The starting design is a 92-residue minibinder that lies against a plasmid stabilization system protein from Methanomicrobia, meeting it mainly through a short strand and two helices.

Target sequence: MTYRVLIGIKASKFLSTLTDNSQRRIKNKCKVLVEDPYPGQGGDKKLIERGRKSAYRLHVARSYTVFYRINENDKEVKILKITTIEQAHKLYGRLDL

Starting binder sequence: QKEKDNDEIEKGEEFVDFNLSEEQMEAIRASAGREILKHRLIALVAFNAMKKLGGGEEAMDKIDIILFDAFIEAEQKSDEEIEEMIEEYKKQ

Predicted structure:
């Protein structure tokens, strides 16, 4: 049983600004969402709950966090936001602001 | 469900198949300006959080929460408000 993965237009705009290699890495990692979008033992998927708001997150190595939601009734995964943490690692390590 | 009654993130948002063609991605990139602005803010939030918490595996779980909160907040702000937030973070 598989899920259809959708992406919000806003998130797709950010994705479009990344290099082809980075886009490929994110897309490849998100393939796990097609088969199982729920958290398991690997730790790369996790539910984040902040008051009345929630989303799951998927880590793409140490470079990106993908925030998504699951519509189980329609078997859909909706990607809401892709954030980069790679630049924060580089800036923190080099203090190059 | 109560935990899924958060609609301001998805409200009015269009969702498309994740497997976009190169032509679709290029067209999307041409209109990416506001999203670039929001990501610039979030990158600064991430940098400040990592400076305080470090970049280890345990710290990353806390940083995920900080980034989720920043994402929610940025979706509720105007471009002018986001630019102000960016300027404030640069002073840190």
């Amino acid at each position: 049983m598989t899920y259809r993965v959708l992406i919000g237009i806003k998130a797709s705009k950010f994705l479009s600004t990344l290099t082809d290699n980075s886009q490929r890495r994110i897309k490849n990692k998100c393939k796990v969402l097609v088969e199982d979008p729920y958290p398991g033992q690997g730790g790369d998927k996790k539910l984040i709950e902040r008051g009345r708001k929630s989303a799951y997150r998927l880590h793409v190595a140490r470079s990106y966090t993908v925030f998504y939601r699951i519509n189980e009734n329609d078997k859909e995964v909706k990607i809401l936001k892709i954030t980069t943490i790679e630049q924060a690692h580089k800036l923190y390590g080099r203090l190059d602001l | 469900q109560k935990e899924k009654d958060n609609d301001e993130i998805e409200k009015g948002e269009e969702f498309v198949d994740f497997n976009l063609s190169e032509e679709q991605m290029e067209a999307i990139r041409a209109s990416a300006g506001r999203e670039i602005l929001k990501h610039r803010l979030i990158a600064l939030v991430a940098f400040n959080a990592m400076k305080k918490l470090g970049g280890g595996e345990e710290a990353m779980d806390k940083i995920d929460i900080i980034l989720f909160d920043a994402f929610i907040e940025a979706e509720q702000k105007s471009d002018e408000e986001i630019e102000e937030m960016i300027e404030e973070y640069k002073k840190q």

All structures and binding outcomes described here are computer predictions, and none has been measured.

The binder's strand and its flanking loops pair with the target's backbone, with binder Glu14, Val16 and Phe18 hydrogen bonding to target Ile9, Ile7 and Val5. The binder's second helix runs along the target helix that carries Lys10, Ser12, Lys13 and Ser16. Its third helix sets Phe68 and Phe71 against the target's strands. Much of this target surface is positively charged, and acidic binder residues form salt bridges with its lysines and arginines.

Each round makes one or more substitutions in the baseline, the best design so far, and is judged against it.

## Round 1: F15Y/M25I/D69N

The combination F15Y/M25I/D69N is predicted to be deleterious, so the baseline stays. On the binder's strand, Tyr15 touches the same target residues as phenylalanine did. In the second helix, Ile25 keeps target Ser16 but loses Leu15, which the longer methionine reached. In the third helix, uncharged Asn69 rests against target Arg50 without aspartate's salt bridge. Either loss could matter, but the round cannot separate the three substitutions.

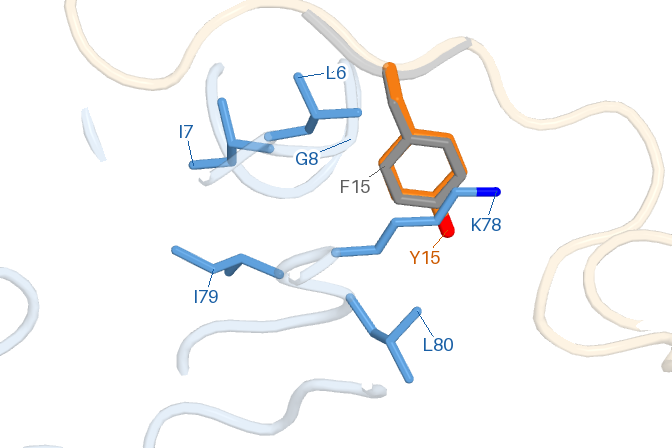
F15Y is shown with target Leu6, Ile7, Lys78 and Leu80, with the old side chain in gray, the new one in orange and target residues in blue. In every panel, a dashed line is a polar contact in that particular model; the text goes by what most predictions agree on, which may be fewer bonds.

## Round 2: D69E

D69E is predicted to be neutral and is not kept. Glutamate adds a methylene group while preserving the negative charge, so it retains the salt bridge to target Arg50 and also lies against that residue. Nearby, binder Asp7 gains a salt bridge to target Arg69 as binder Asn6 loses its hydrogen bond there. Either acid appears to suit position 69.

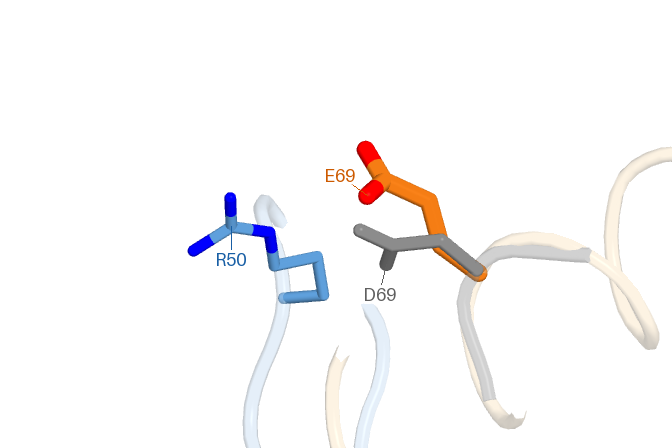
D69E is shown beside target Arg50.

## Round 3: I9E/E35Q/D69Y

Together, I9E/E35Q/D69Y are predicted to be strongly deleterious and are discarded. The variant cannot be placed reliably on the target, so only the old contacts are available. Binder Ile9 grazed target Arg69 and Leu80, binder Glu35 lay against target Lys10 and Lys13, and binder Asp69 paired with target Arg50. Removing two acids that face basic residues is a plausible cause, though no single substitution can be blamed.

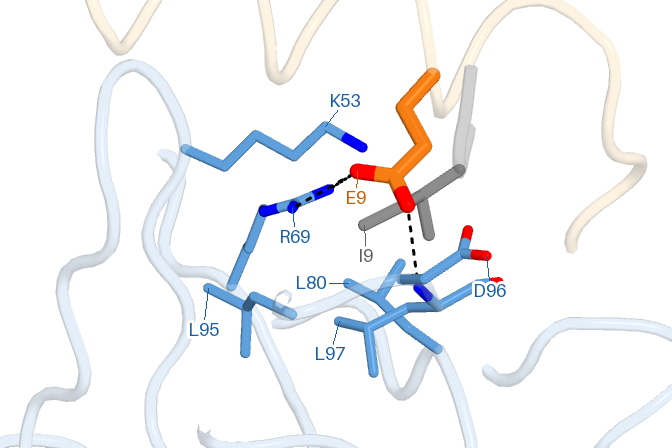
I9E is shown with target residues including Lys53, Arg69 and Leu80.

## Round 4: E14H/D64E/L67K

E14H/D64E/L67K is also predicted to be strongly deleterious, and it yields no trustworthy bound structure. In the baseline, which stays, binder Glu14 pairs through its backbone with target Ile9. Binder Asp64 forms a salt bridge with target Arg57 and a hydrogen bond with His59, while binder Leu67 lightly brushes target Phe67, Thr83 and Ile85. A longer acid might upset the polar geometry at position 64, and lysine at 67 would bring positive charge toward a largely nonpolar patch.

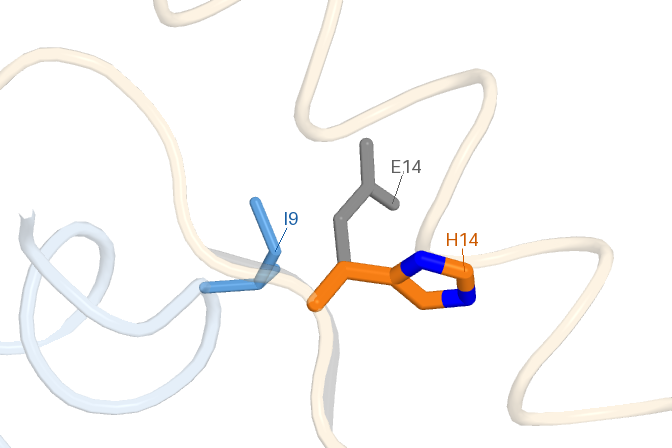
E14H is shown beside target Ile9.

## Round 5: D61H

The predicted effect of D61H is neutral, and aspartate remains. In the binder's third helix, Asp61 forms salt bridges with target Lys46 and Arg57, whereas histidine only rests against Lys46. These bridges seem dispensable, perhaps because pairing charges barely repays the cost of taking them out of water.

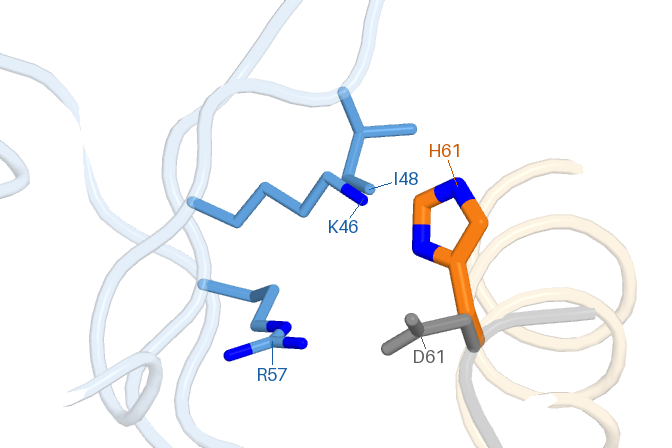
D61H is shown with target Lys46, Ile48 and Arg57.

## Round 6: E75F

E75F, farther along the same helix, is predicted to be deleterious and is dropped. Binder Glu75 forms a salt bridge with target Lys10, which phenylalanine hardly reaches. Binder Glu13 also loses its bridge to that lysine, and some packing on target Leu80 and Ile85 disappears. In contrast to position 61, the acid here seems to contribute.

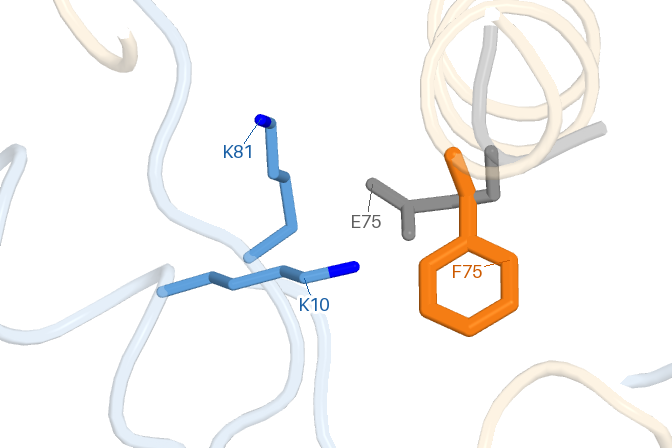
E75F is shown with target Lys10 and Lys81.

## Round 7: F47Y

F47Y is predicted to be beneficial and enters the baseline. In the binder's second helix, Phe47 lay against target Ala88, Tyr92 and Leu97, yet the more polar tyrosine holds no consistent contact with the target. Small shifts occur elsewhere, including added packing of binder Glu10 against target Arg69. The contacts do not explain the improvement.

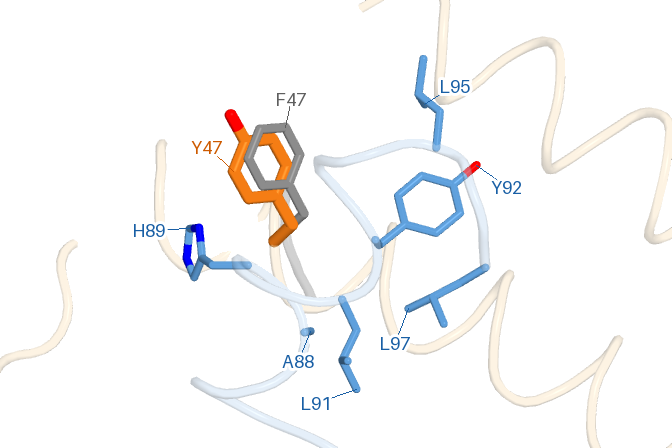
F47Y is shown with target residues including Ala88, Leu91, Tyr92 and Leu97.

## Round 8: E35D

Shortening an acid with E35D is predicted to be deleterious, so glutamate stays. From the second helix, binder Glu35 lies along target Lys10 and Lys13 and, in this baseline, forms a salt bridge with Lys81. Aspartate sustains none of these contacts. Binder Met25 and Ile28 also lose packing against the target helix. Since the charge is unchanged, reach is probably what matters.

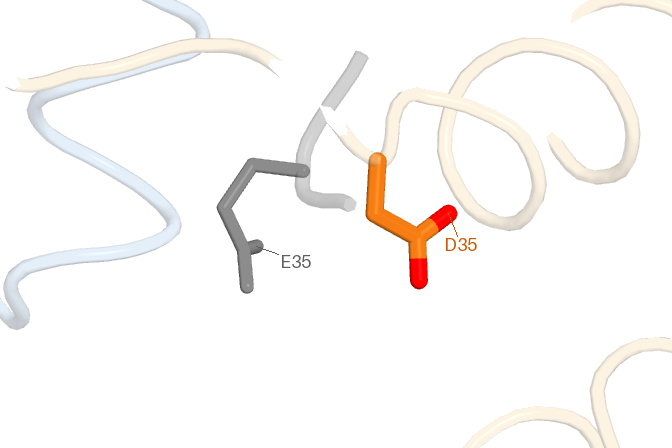
E35D is shown with the old binder laid onto the new pose and no target residue near enough to be drawn.

## Round 9: I28R

I28R is predicted to be beneficial and is carried forward with F47Y. Binder Ile28, in the second helix, sat against target Ser12 and Lys13. Arginine preserves that packing and adds a hydrogen bond to Ser12, while binder Tyr47 now settles against target Tyr92. The gain may come from a side chain that offers both a hydrocarbon stem and a hydrogen-bonding tip. A positive residue can evidently fit locally even on a basic target.

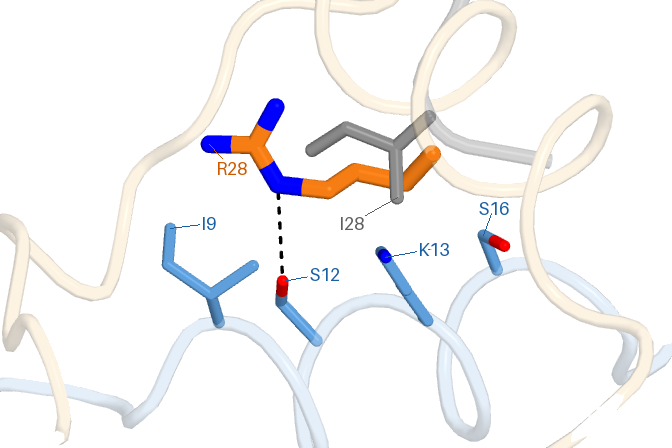
I28R is shown with target Ile9, Ser12, Lys13 and Ser16.

## Round 10: E8D/E14R/L44A

The set E8D/E14R/L44A is predicted to be neutral and is not adopted. Binder Asp8 maintains the loop's salt bridge with target Lys53, and binder Ala44 still touches target Tyr92, as leucine did. Despite its reversed charge, binder Arg14 keeps both the packing and the backbone hydrogen bond with target Ile9. A bond between backbones can survive a very different side chain, which may explain the tolerance.

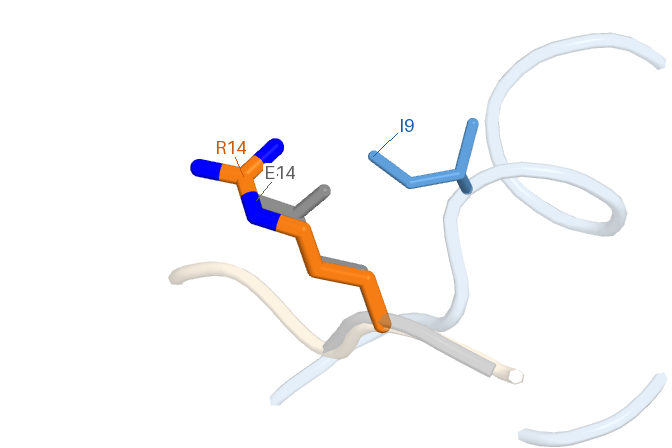
E14R is shown beside target Ile9.

## Round 11: L44Y

For L44Y the prediction is deleterious, and leucine is retained. Binder Leu44, in the second helix, touches target Tyr92, but tyrosine finds no lasting contact. Binder Tyr47 also loses Tyr92, and binder Glu35 loses its salt bridge to target Lys81. Because alanine was tolerated within the previous combination, excess bulk is a likelier problem than the absence of leucine.

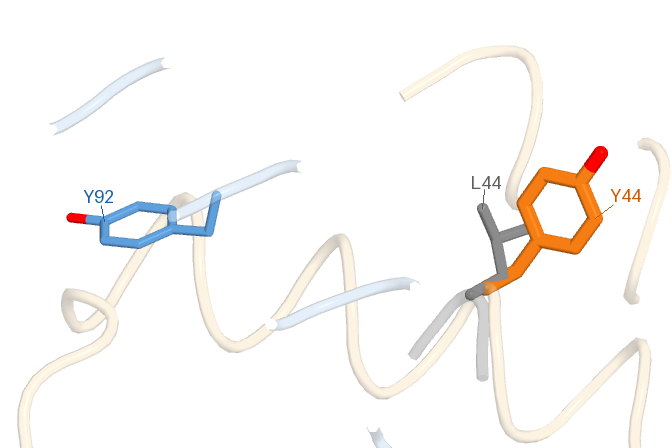
L44Y is shown beside target Tyr92.

## Round 12: K4N

K4N, in the binder's first helix, is predicted to be neutral and leaves the baseline unchanged. Lysine forms a salt bridge with target Glu49 and lies against Arg52 and Lys53, while the shorter asparagine only skims Arg52. These contacts may be worth little, or removing a positive charge near basic residues may offset the lost bridge.

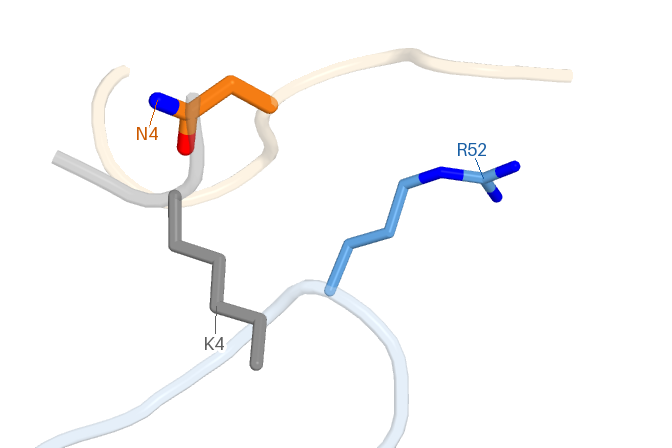
K4N is shown near target Arg52, with the old binder laid onto the new pose.

## Round 13: F15Y/F18I/H39N

F15Y/F18I/H39N is predicted to be beneficial, and all three substitutions join the baseline. Binder Tyr15 keeps phenylalanine's contacts with target Leu6, Ile7, Gly8, Lys78 and Leu80. Binder Ile18 retains the backbone bond to target Val5 and the packing against Val5, Ile7, Lys27 and Cys30, but no longer reaches Leu15 or Ile79. In the second helix, binder Asn39 keeps target Phe14 and gives up Thr84.

Elsewhere, binder Arg28 gains contact with target Ile9, and binder Glu13 loses its salt bridge to target Lys10. These changes offer no clear reason for the gain, and the credit belongs to the set. F15Y also appeared in the deleterious first round, so its own effect is unknown.

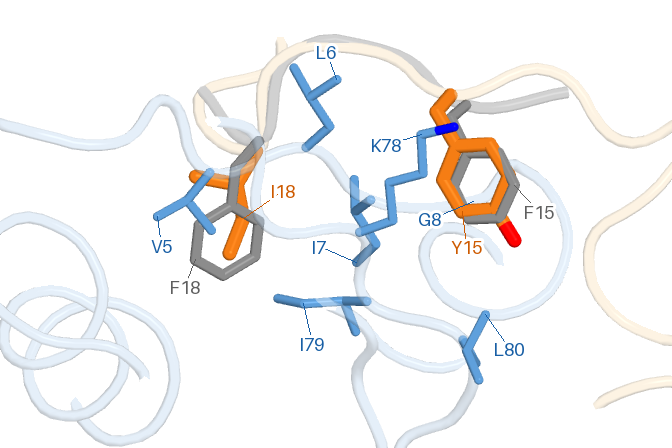
F18I and F15Y are shown with target residues including Val5, Leu6, Ile7, Ile79 and Leu80.

## Round 14: V16Y/S31E/E35Y

V16Y/S31E/E35Y is predicted to be strongly deleterious and is set aside. Binder Tyr16 preserves valine's backbone pairing with target Ile7 and its contact with Ile9. Binder Glu31 gains a salt bridge to target Lys13, which serine scarcely touched, while binder Tyr35 keeps target Lys10 but loses Lys13. Binder Arg28 and Arg29 lose packing against target Ile9 and Ser16, respectively. The loosening along this helix recalls E35D and casts suspicion on position 35, but the other substitutions may contribute.

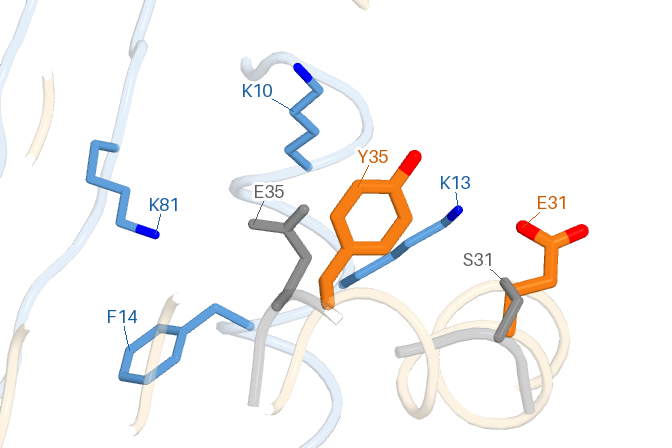
E35Y and S31E are shown with target Lys10, Lys13, Phe14 and Lys81.

## Round 15: F71Q

The substitution F71Q is predicted to be deleterious, so phenylalanine stays. From the third helix, binder Phe71 covers target Leu80 and Lys81. Glutamine keeps Lys81 and touches target Phe67, but loses Leu80. A polar amide is probably a poorer match than an aromatic ring for a leucine and the hydrocarbon portion of a lysine.

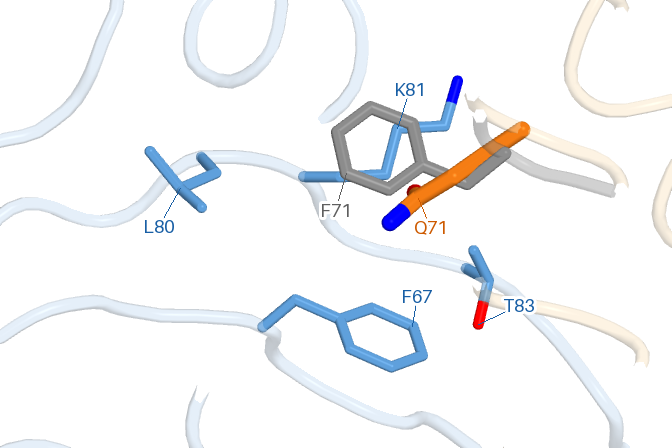
F71Q is shown with target Phe67, Leu80, Lys81 and Thr83.

## Round 16: E14H

On its own, E14H is predicted to be neutral and is not kept. Histidine preserves the backbone hydrogen bond and packing with target Ile9, just as arginine did. This suggests that the large loss in round 4 came from D64E, L67K or the combination, although the baseline has changed since then.

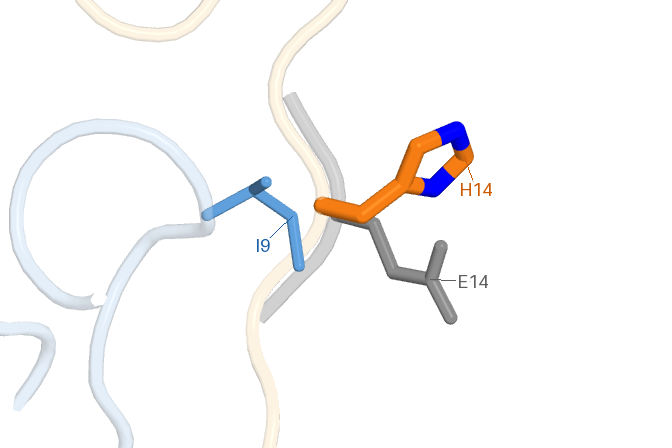
E14H is shown next to target Ile9.

## Round 17: R29K

Exchanging basic residues with R29K is predicted to be neutral, and arginine remains. Binder Arg29, in the second helix, lies against target Ser16 and hydrogen bonds to it through both side chain and backbone. Lysine keeps only the bond made by the binder's backbone, so the side-chain contacts appear to add little.

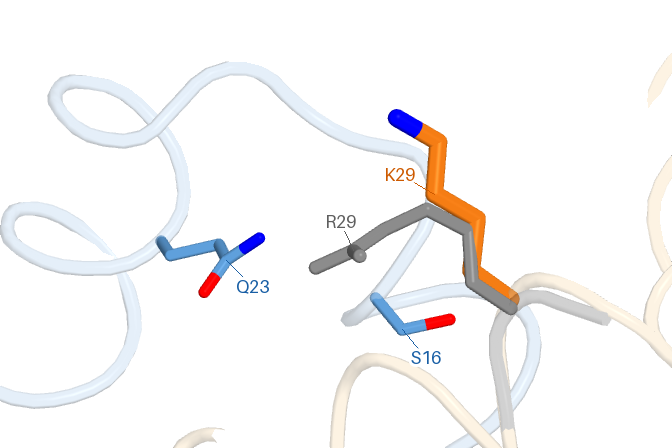
R29K is shown with target Ser16 and Gln23.

## The resulting design

The best design is the baseline set in round 13, which carries F15Y/F18I/I28R/H39N/F47Y. Its predicted binding is far better than that of the starting design, and its interface is modelled with confidence.

Final binder sequence: QKEKDNDEIEKGEEYVDINLSEEQMEARRASAGREILKNRLIALVAYNAMKKLGGGEEAMDKIDIILFDAFIEAEQKSDEEIEEMIEEYKKQ

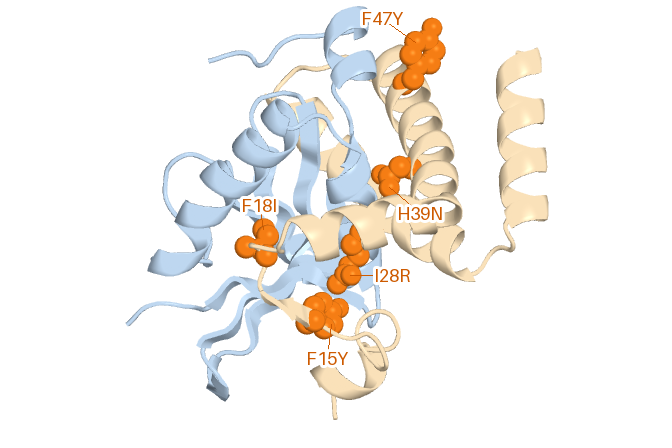
The whole final complex is shown with the target in pale blue, the binder in pale orange and the side chains that differ from the start as orange spheres.

## What this target wants from a binder

The predictions favor a binder that pairs its backbone with target Val5, Ile7 and Ile9. Binder position 14 tolerates varied side chains, while the best design has an aromatic ring at 15 and nonpolar residues at 16 and 18. Tyr15, Ile18 and Asn39 are supported only as a group.

In the binder's second helix, the predictions favor arginine at 28, where it bonds to target Ser12, and the full reach of glutamate at 35, among the target's lysines. Near target Tyr92, tyrosine is favored at binder position 47 but disfavored at 44.

In the third helix, they favor an aromatic ring at 71 over target Leu80 and an acid at 75 facing target Lys10. Either acid serves at 69, opposite target Arg50. Binder Asp64 and Phe68 are well engaged in the modelled interface, though neither is tested alone. Binder positions 4, 29 and 61 accept the replacements tried.

The changes to avoid, according to the predictions, are shortening the binder's Glu35, replacing its Glu75 with a nonpolar ring, making Phe71 polar and enlarging Leu44. Combinations that remove the acid at 35 or 69, or that alter Asp64 and Leu67 together, are also disfavored.